Student: How can a small helical binder cover a site where greasy leucines and isoleucines lie among serines, an aromatic ring and charges of both signs? The target is a STAS domain-containing protein, and the binder is a 68-residue minibinder.

Target: MTSQAGISEVEAGVLHLSGVLDYRSGPQLRAEGRSLIAATQAPRLVLDCSAVEKSSSVGLSLLLSFLRDADQAKKPLEIRGLPKDMRDIAKVSDLQEILPLKD

Starting binder: FDLEKLSPLDRRLYFVAVRLAARAARQLARHKRIRRSGAEPLDVIERKIRDTARDLRFVINTLRPDAN

Computed backbone of the complex, before any changes:
């Protein structure tokens, strides 16, 4: 049912988000993502979402929380590879204005 | 809390969080309609209802202005 969700810094400043994003994985991803964003020495961050398998509003809430973390750390954040289901949720919830999406 | 005391980013996040929570709530309502219709086995739809409600709680708790 749930694949192992994860977030890790795969290159300096590049965070890779993967797996199923729901209430089960959310707390772990929130804590780990916050720690990585605070600890990284990179001056700019990319959140790569291309390996996200499935998400709900939980996934979008995580992205917004990471944007807040990055803002607090004064590290610009880009979001790349957002899967279609998450892009659809972002569009209908008017999140495109606040999310720094790149191709 | 007081919206005027939030930073510009936190204020924007609050309004977006409300919209995201509203979407989760609409999904919950949809599942409850399916339960009433009998279109899915009861144990399956009740699990979906529980999971969706827990997702909603996570969204609200994560995006509250004072959450960290």
């Amino acid at each position: 049912m749930t694949s192992q969700a994860g977030i890790s810094e795969v290159e300096a400043g590049v965070l890779h988000l993967s797996g199923v994003l729901d209430y089960r994985s959310g707390p772990q991803l929130r804590a780990e993502g916050r720690s990585l964003i605070a600890a990284t020495q990179a001056p700019r961050l990319v959140l790569d979402c291309s390996a996200v398998e499935k998400s709900s509003s939980v996934g979008l809430s995580l992205l917004l929380s990471f944007l807040r973390d990055a803002d607090q750390a004064k590290k610009p954040l880009e979001i790349r590879g957002l899967p279609k289901d998450m892009r659809d949720i972002a569009k209908v919830s008017d999140l495109q204005e606040i999310l720094p999406l790149k191709d | 809390f007081d919206l005027e005391k939030l930073s510009p980013l936190d204020r924007r996040l609050y309004f977006v969080a409300v919209r995201l929570a509203a979407r989760a709530a609409r999904q919950l309502a949809r599942h409850k309609r399916i339960r009433r219709s009998g279109a899915e086995p009861l144990d399956v739809i009740e699990r979906k209802i529980r999971d969706t409600a827990r997702d909603l709680r996570f969204v609200i708790n994560t995006l509250r202005p004072d959450a960290n």

Tutor: It has to bury nonpolar surface while leaving polar groups with partners. Every structure and binding outcome here is computed, and none is measured. Each candidate is built on and compared with the baseline, the best design so far. Substitutions are always in the binder.

Student: Take D66I, in helix 2, where the aspartate has no lasting target contact. Is the binder worse for it?

Tutor: No, it is predicted to bind better, and D66I enters the baseline. The isoleucine rests against target R68, which also gains a salt bridge from binder D10, though binder T62 and L63 lose contacts. A nonpolar neighbour may help position that arginine.

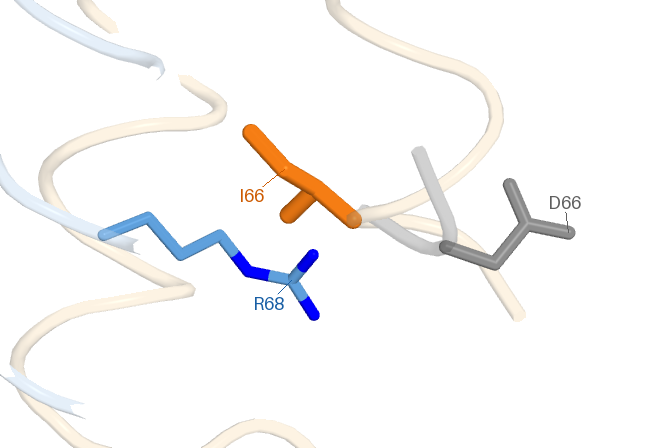
D66I beside target R68, with the old binder laid onto the new pose, the old side chain gray, the new one orange and the target blue. Dashes in these pictures mark polar contacts in a single prediction; only those that persist from model to model count as bonds in the text.

Student: How does I66P, replacing that isoleucine against target R68, change affinity?

Tutor: It is predicted to lower it. Proline only grazes the arginine, and binder D10 no longer packs there, so lost support for target R68 is a plausible cause.

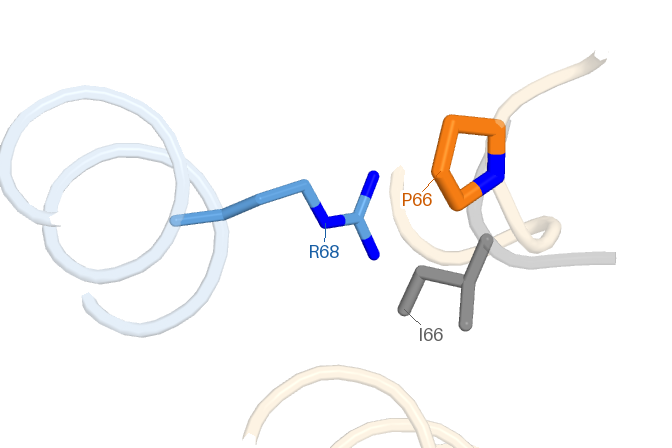
I66P beside target R68.

Student: Binder V59, in helix 2, lies against target S57 and V58. What is your verdict on V59G?

Tutor: Unfavourable; predicted binding goes down. Glycine just brushes target S61. It probably leaves a gap and makes the helix more flexible.

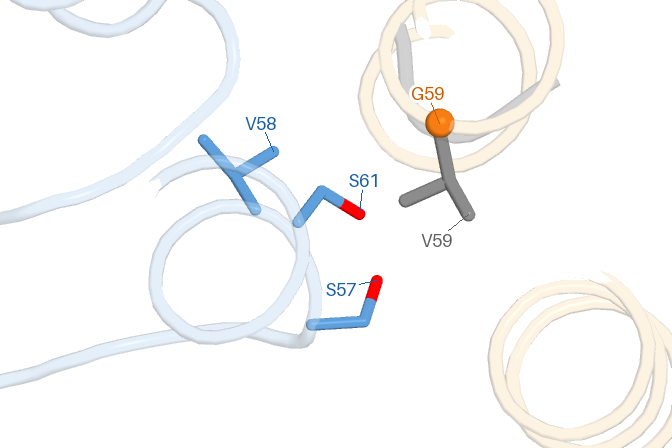
V59G with target S57, V58 and S61.

Student: In helix 1, binder L9 touches target D71; in helix 2, binder F58 covers target G26, P27, V58 and L62. Does L9V with F58L bind less or more avidly?

Tutor: Far less avidly, by prediction. Valine still meets target D71, while leucine reaches target Y23, P27 and V58 but misses G26 and L62. Both side chains shrink, and this pair alone cannot apportion the loss.

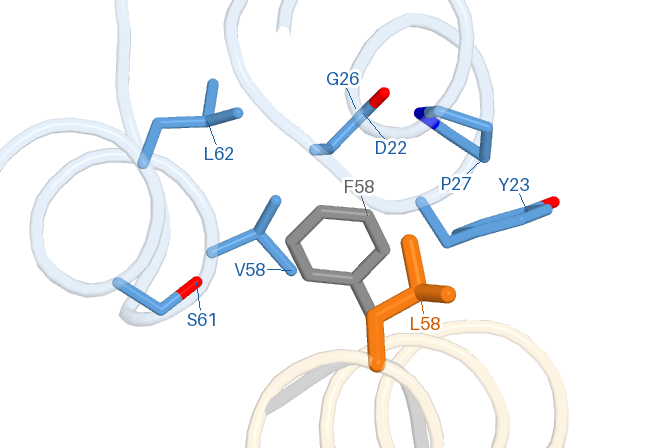
F58L among target Y23, G26, P27, V58 and L62.

Student: Binder L20, in helix 1, nestles among target L60, S61, L64 and S93. Does L20M impair binding?

Tutor: Yes, predicted binding is badly impaired. Methionine meets target S57, L60 and S61, leaving L64 and S93, and the salt bridge from binder R19 to target D94 disappears. Leucine's branched shape seems to seat this helix better than a flexible chain.

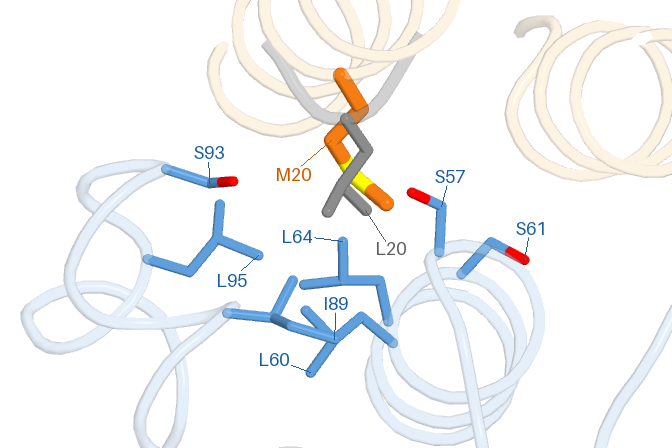
L20M among target S57, L60, S61, L64 and S93.

Student: In helix 2, binder D55 hydrogen-bonds to target S56 and the Y23 backbone, and touches Y23 and V58. Binder L63 has no regular partner. Is D55G with L63V predicted to be an improvement?

Tutor: No, a large step backward. Glycine scarcely reaches target Y23 and V58, and valine remains unengaged. The missing hydrogen bonds are a likely cause, although neither substitution appears alone.

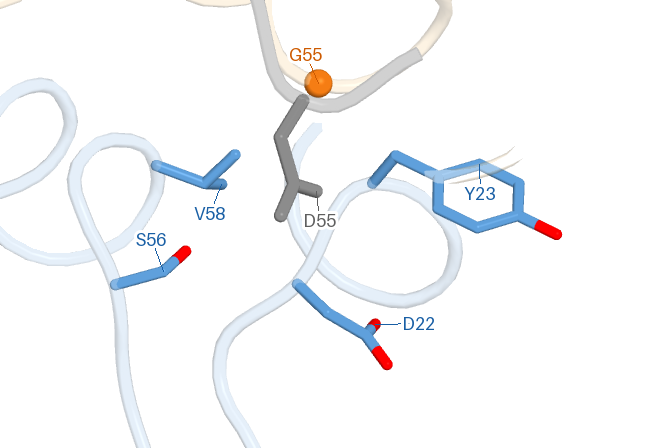
D55G with target D22, Y23, S56 and V58.

Student: Binder R54, also in helix 2, leans on target Y23. Is the binder worse after R54V?

Tutor: Yes, it is predicted to bind far worse. Valine still touches the tyrosine, but binder D55 loses its hold on that residue, and binder D51 loses its salt bridge to target R24. Branching next to the backbone may disturb this stretch of helix.

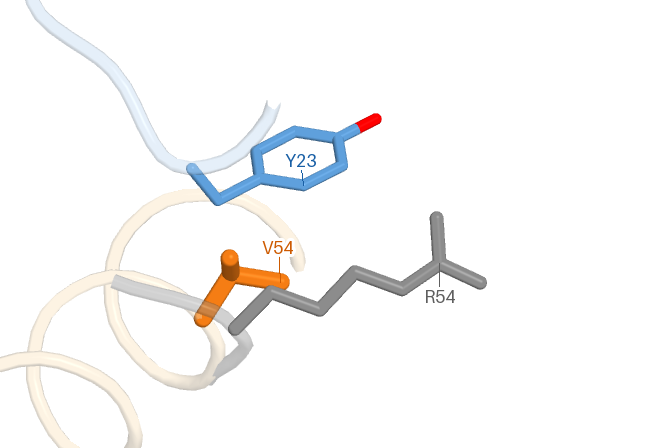
R54V beside target Y23.

Student: What does L9G, removing the leucine against target D71, do to affinity?

Tutor: Computed affinity falls sharply. Glycine keeps no stable contact, and binder L20 leaves target L64. Both lost packing and a looser helix could contribute.

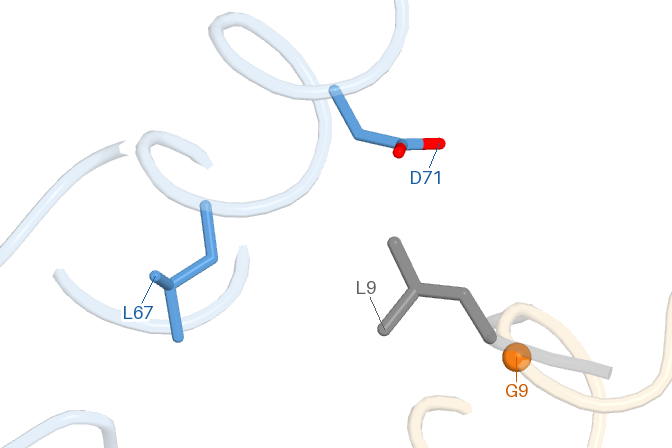
L9G near target L67 and D71.

Student: Binder V16, in helix 1, faces target L64, L95 and I98. How do you judge V16W?

Tutor: Unfavourably; modelled binding drops. Tryptophan keeps those partners and adds a hydrogen bond to the target D94 backbone, but binder L20 loses target L64. The ring may be too bulky for a close fit.

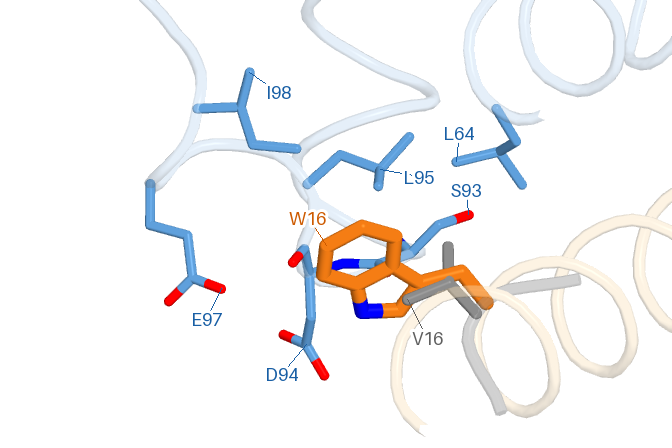
V16W with target L64, D94, L95 and I98.

Student: With R54I replacing the arginine on target Y23, does the candidate bind less or more avidly?

Tutor: Much less avidly, the prediction says. Isoleucine retains the tyrosine contact, but binder L20 and V59 lose target L64 and V58, respectively. Like valine, it branches at the beta carbon, which may suit this helical position poorly.

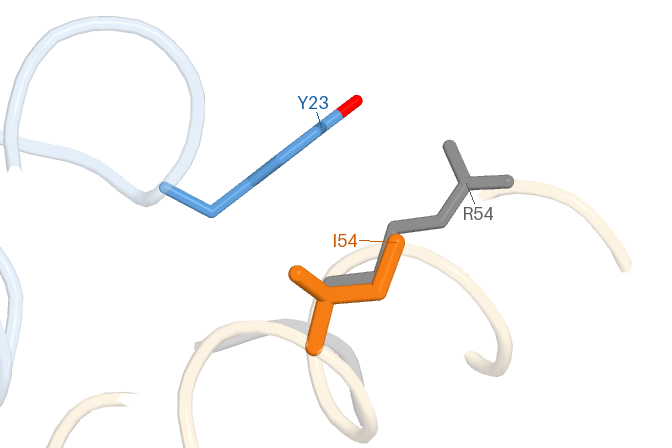
R54I beside target Y23.

Student: Does F58L alone, removing the ring over target G26, P27, V58 and L62, impair binding?

Tutor: Yes, predicted binding suffers. Leucine again trades target G26 and L62 for Y23, suggesting that a broad ring fits better. The loss is smaller than with L9V included, so that valine probably carries its own cost.

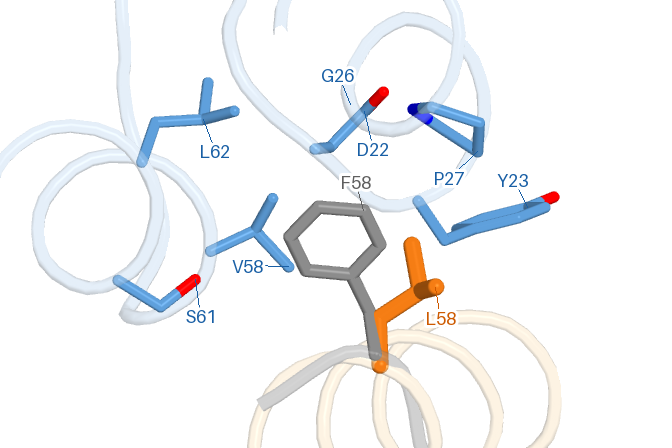
F58L alone among target Y23, G26, P27, V58 and L62.

Student: Binder D51, in helix 2, touches and hydrogen-bonds to target Y23 and pairs with target R24. Binder I66 rests on target R68. Is D51Q with I66Q expected to improve on the baseline?

Tutor: No, it is a big step back. The complex cannot be placed reliably, so the new contacts are unknown. Losing the negative charge, the nonpolar packing or both might be responsible.

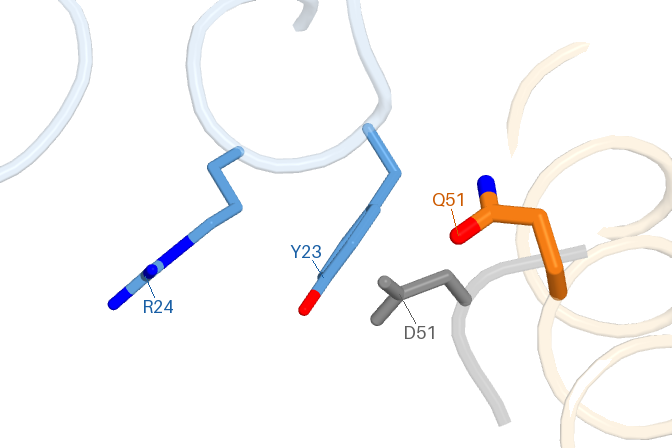
D51Q with target Y23 and R24.

Student: Binder R19, in helix 1, lies along target S93 and D94, forming a salt bridge with the latter. Does R19Y make a worse binder?

Tutor: Yes, far worse in the prediction. The pose is too uncertain to supply an explanation, though tyrosine cannot replace arginine's charge near the aspartate.

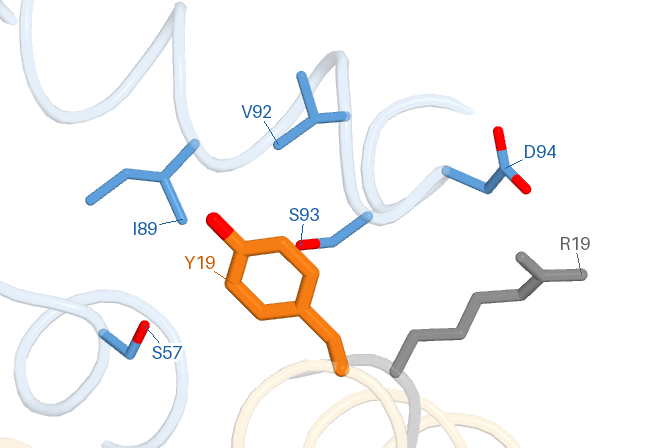
R19Y, laid onto the earlier design's pose, near target V92, S93 and D94.

Student: In helix 1, binder V16 contacts target L64, L95 and I98, while binder R23 hydrogen-bonds to target S57 and touches I89. How does V16A with R23W change affinity?

Tutor: It greatly raises predicted affinity, and both join the baseline. Alanine keeps target L64 and I98, and tryptophan spreads over target S57, I89 and V92. Binder R19 swaps its salt bridge with target D94 for hydrogen bonds to the S93 and D94 backbones, and binder R12 pairs with target E97. The ring may bury more nonpolar surface while alanine lets the helix settle, but their shares cannot be separated.

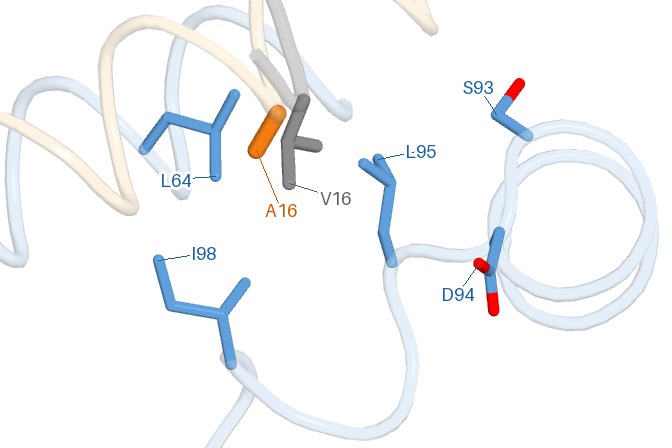
V16A with target L64, S93, D94, L95 and I98.

Student: Binder P65, late in helix 2, hydrogen-bonds through its backbone to target R68. What verdict does P65A get?

Tutor: Favourable; predicted binding goes up, and the baseline takes it on. Alanine hardly meets target R68, and some contacts elsewhere vanish, so the contacts do not explain the gain. Alanine may simply support the helix better than proline.

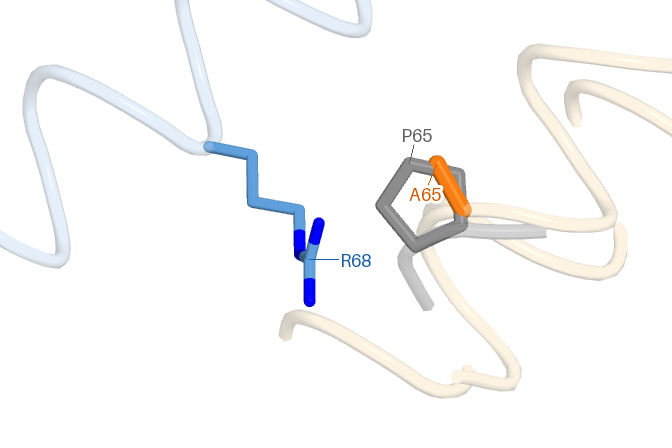
P65A beside target R68.

Student: Binder D51 and R54 now both touch and hydrogen-bond to target Y23, and D51 still pairs with target R24. Does D51S with R54G bind less or more avidly?

Tutor: About equally, as modelled, so the baseline stands. Serine lies against the tyrosine and glycine skims it. Those polar bonds appear dispensable here, which suggests that valine and isoleucine at binder position 54 suffer from their shape, although the baseline has since changed.

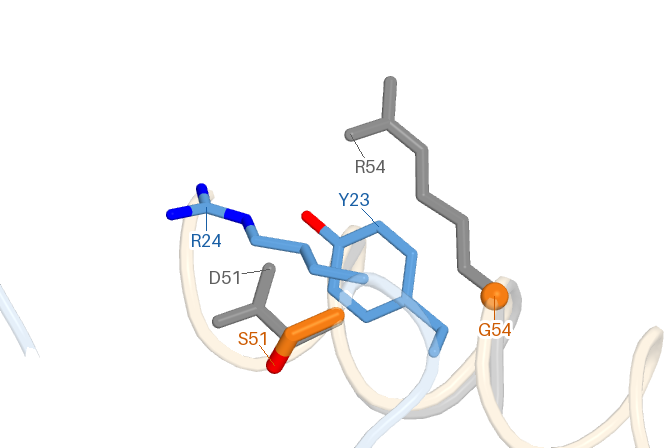
D51S and R54G with target Y23 and R24.

Student: Binder V59 now touches only target S57. Does V59L impair binding?

Tutor: No, predicted binding is left intact, and the baseline keeps valine. Leucine reaches target S61 as well as S57. Either aliphatic side chain seems to fill the space that glycine leaves empty.

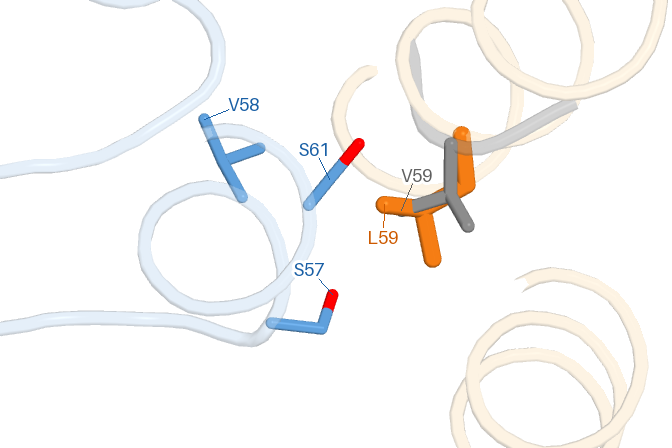
V59L with target S57, V58 and S61.

Student: Is L9F, replacing the leucine on target D71, predicted to be an improvement?

Tutor: No, roughly equal, so leucine stays. Phenylalanine touches target L67, D71 and I98, but binder A16 loses target I98, and binder D10 sits near the like charge of target D71. Gains and costs may cancel.

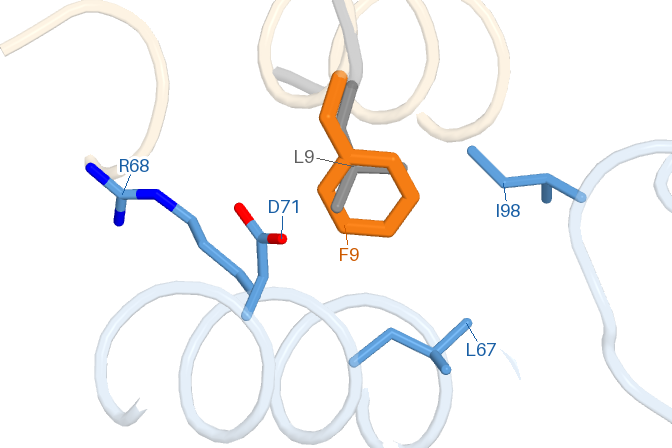
L9F with target L67, R68, D71 and I98.

Student: In helix 1, binder L13 sits among target L64, L67, R68 and I98, and binder W23 covers target S57, I89 and V92. Is the binder worse after L13I with W23Y?

Tutor: No, it is predicted to bind about the same, and neither is kept. Isoleucine gives up only target L64, while the new tyrosine keeps tryptophan's partners. Similar chemistry apparently serves at both positions.

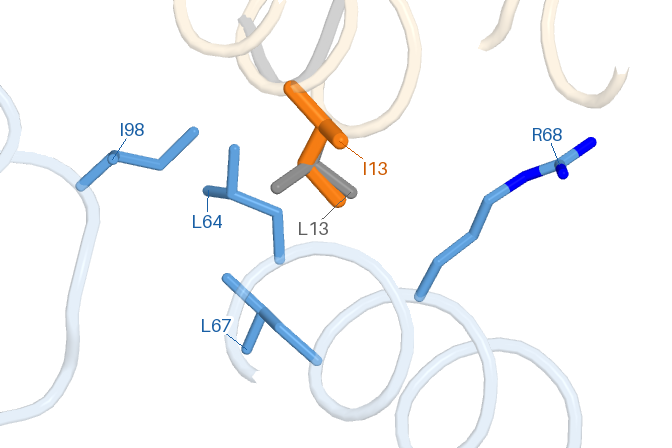
L13I among target L64, L67, R68 and I98.

Student: Which design ranks best overall?

Tutor: The one carrying V16A, R23W, P65A and D66I. It has a confidently modelled interface and is predicted to bind far better than the start.

Its sequence: FDLEKLSPLDRRLYFAAVRLAAWAARQLARHKRIRRSGAEPLDVIERKIRDTARDLRFVINTLRAIAN

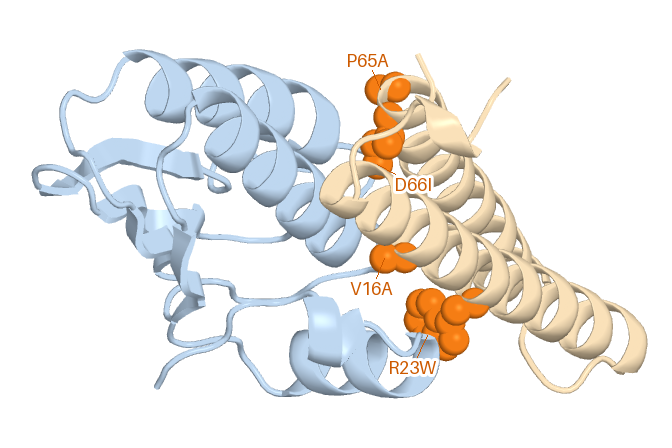
The whole final complex, with the target pale blue, the binder pale orange and side chains that differ from the start as orange spheres.

Student: So what does this target want from a binder?

Tutor: On binder helix 1, the predictions favour nonpolar side chains of fitting size: leucine or phenylalanine at 9, a branched aliphatic residue at 13, and leucine at 20 against target L60. They favour small A16 together with an aromatic ring at 23 over target I89 and V92, and arginine at 19 beside target S93 and D94.

On helix 2, they favour phenylalanine at 58 across target G26, P27 and L62, valine or leucine at 59, alanine at 65 and isoleucine at 66 against target R68. Binder D55 probably matters for its hydrogen bonds to target Y23 and S56, while D51 and R54 can shrink together with little predicted effect.

They disfavour glycine at binder positions 9 and 59, tryptophan at 16, tyrosine at 19, methionine at 20, valine or isoleucine at 54, leucine at 58, and proline at 65 or 66.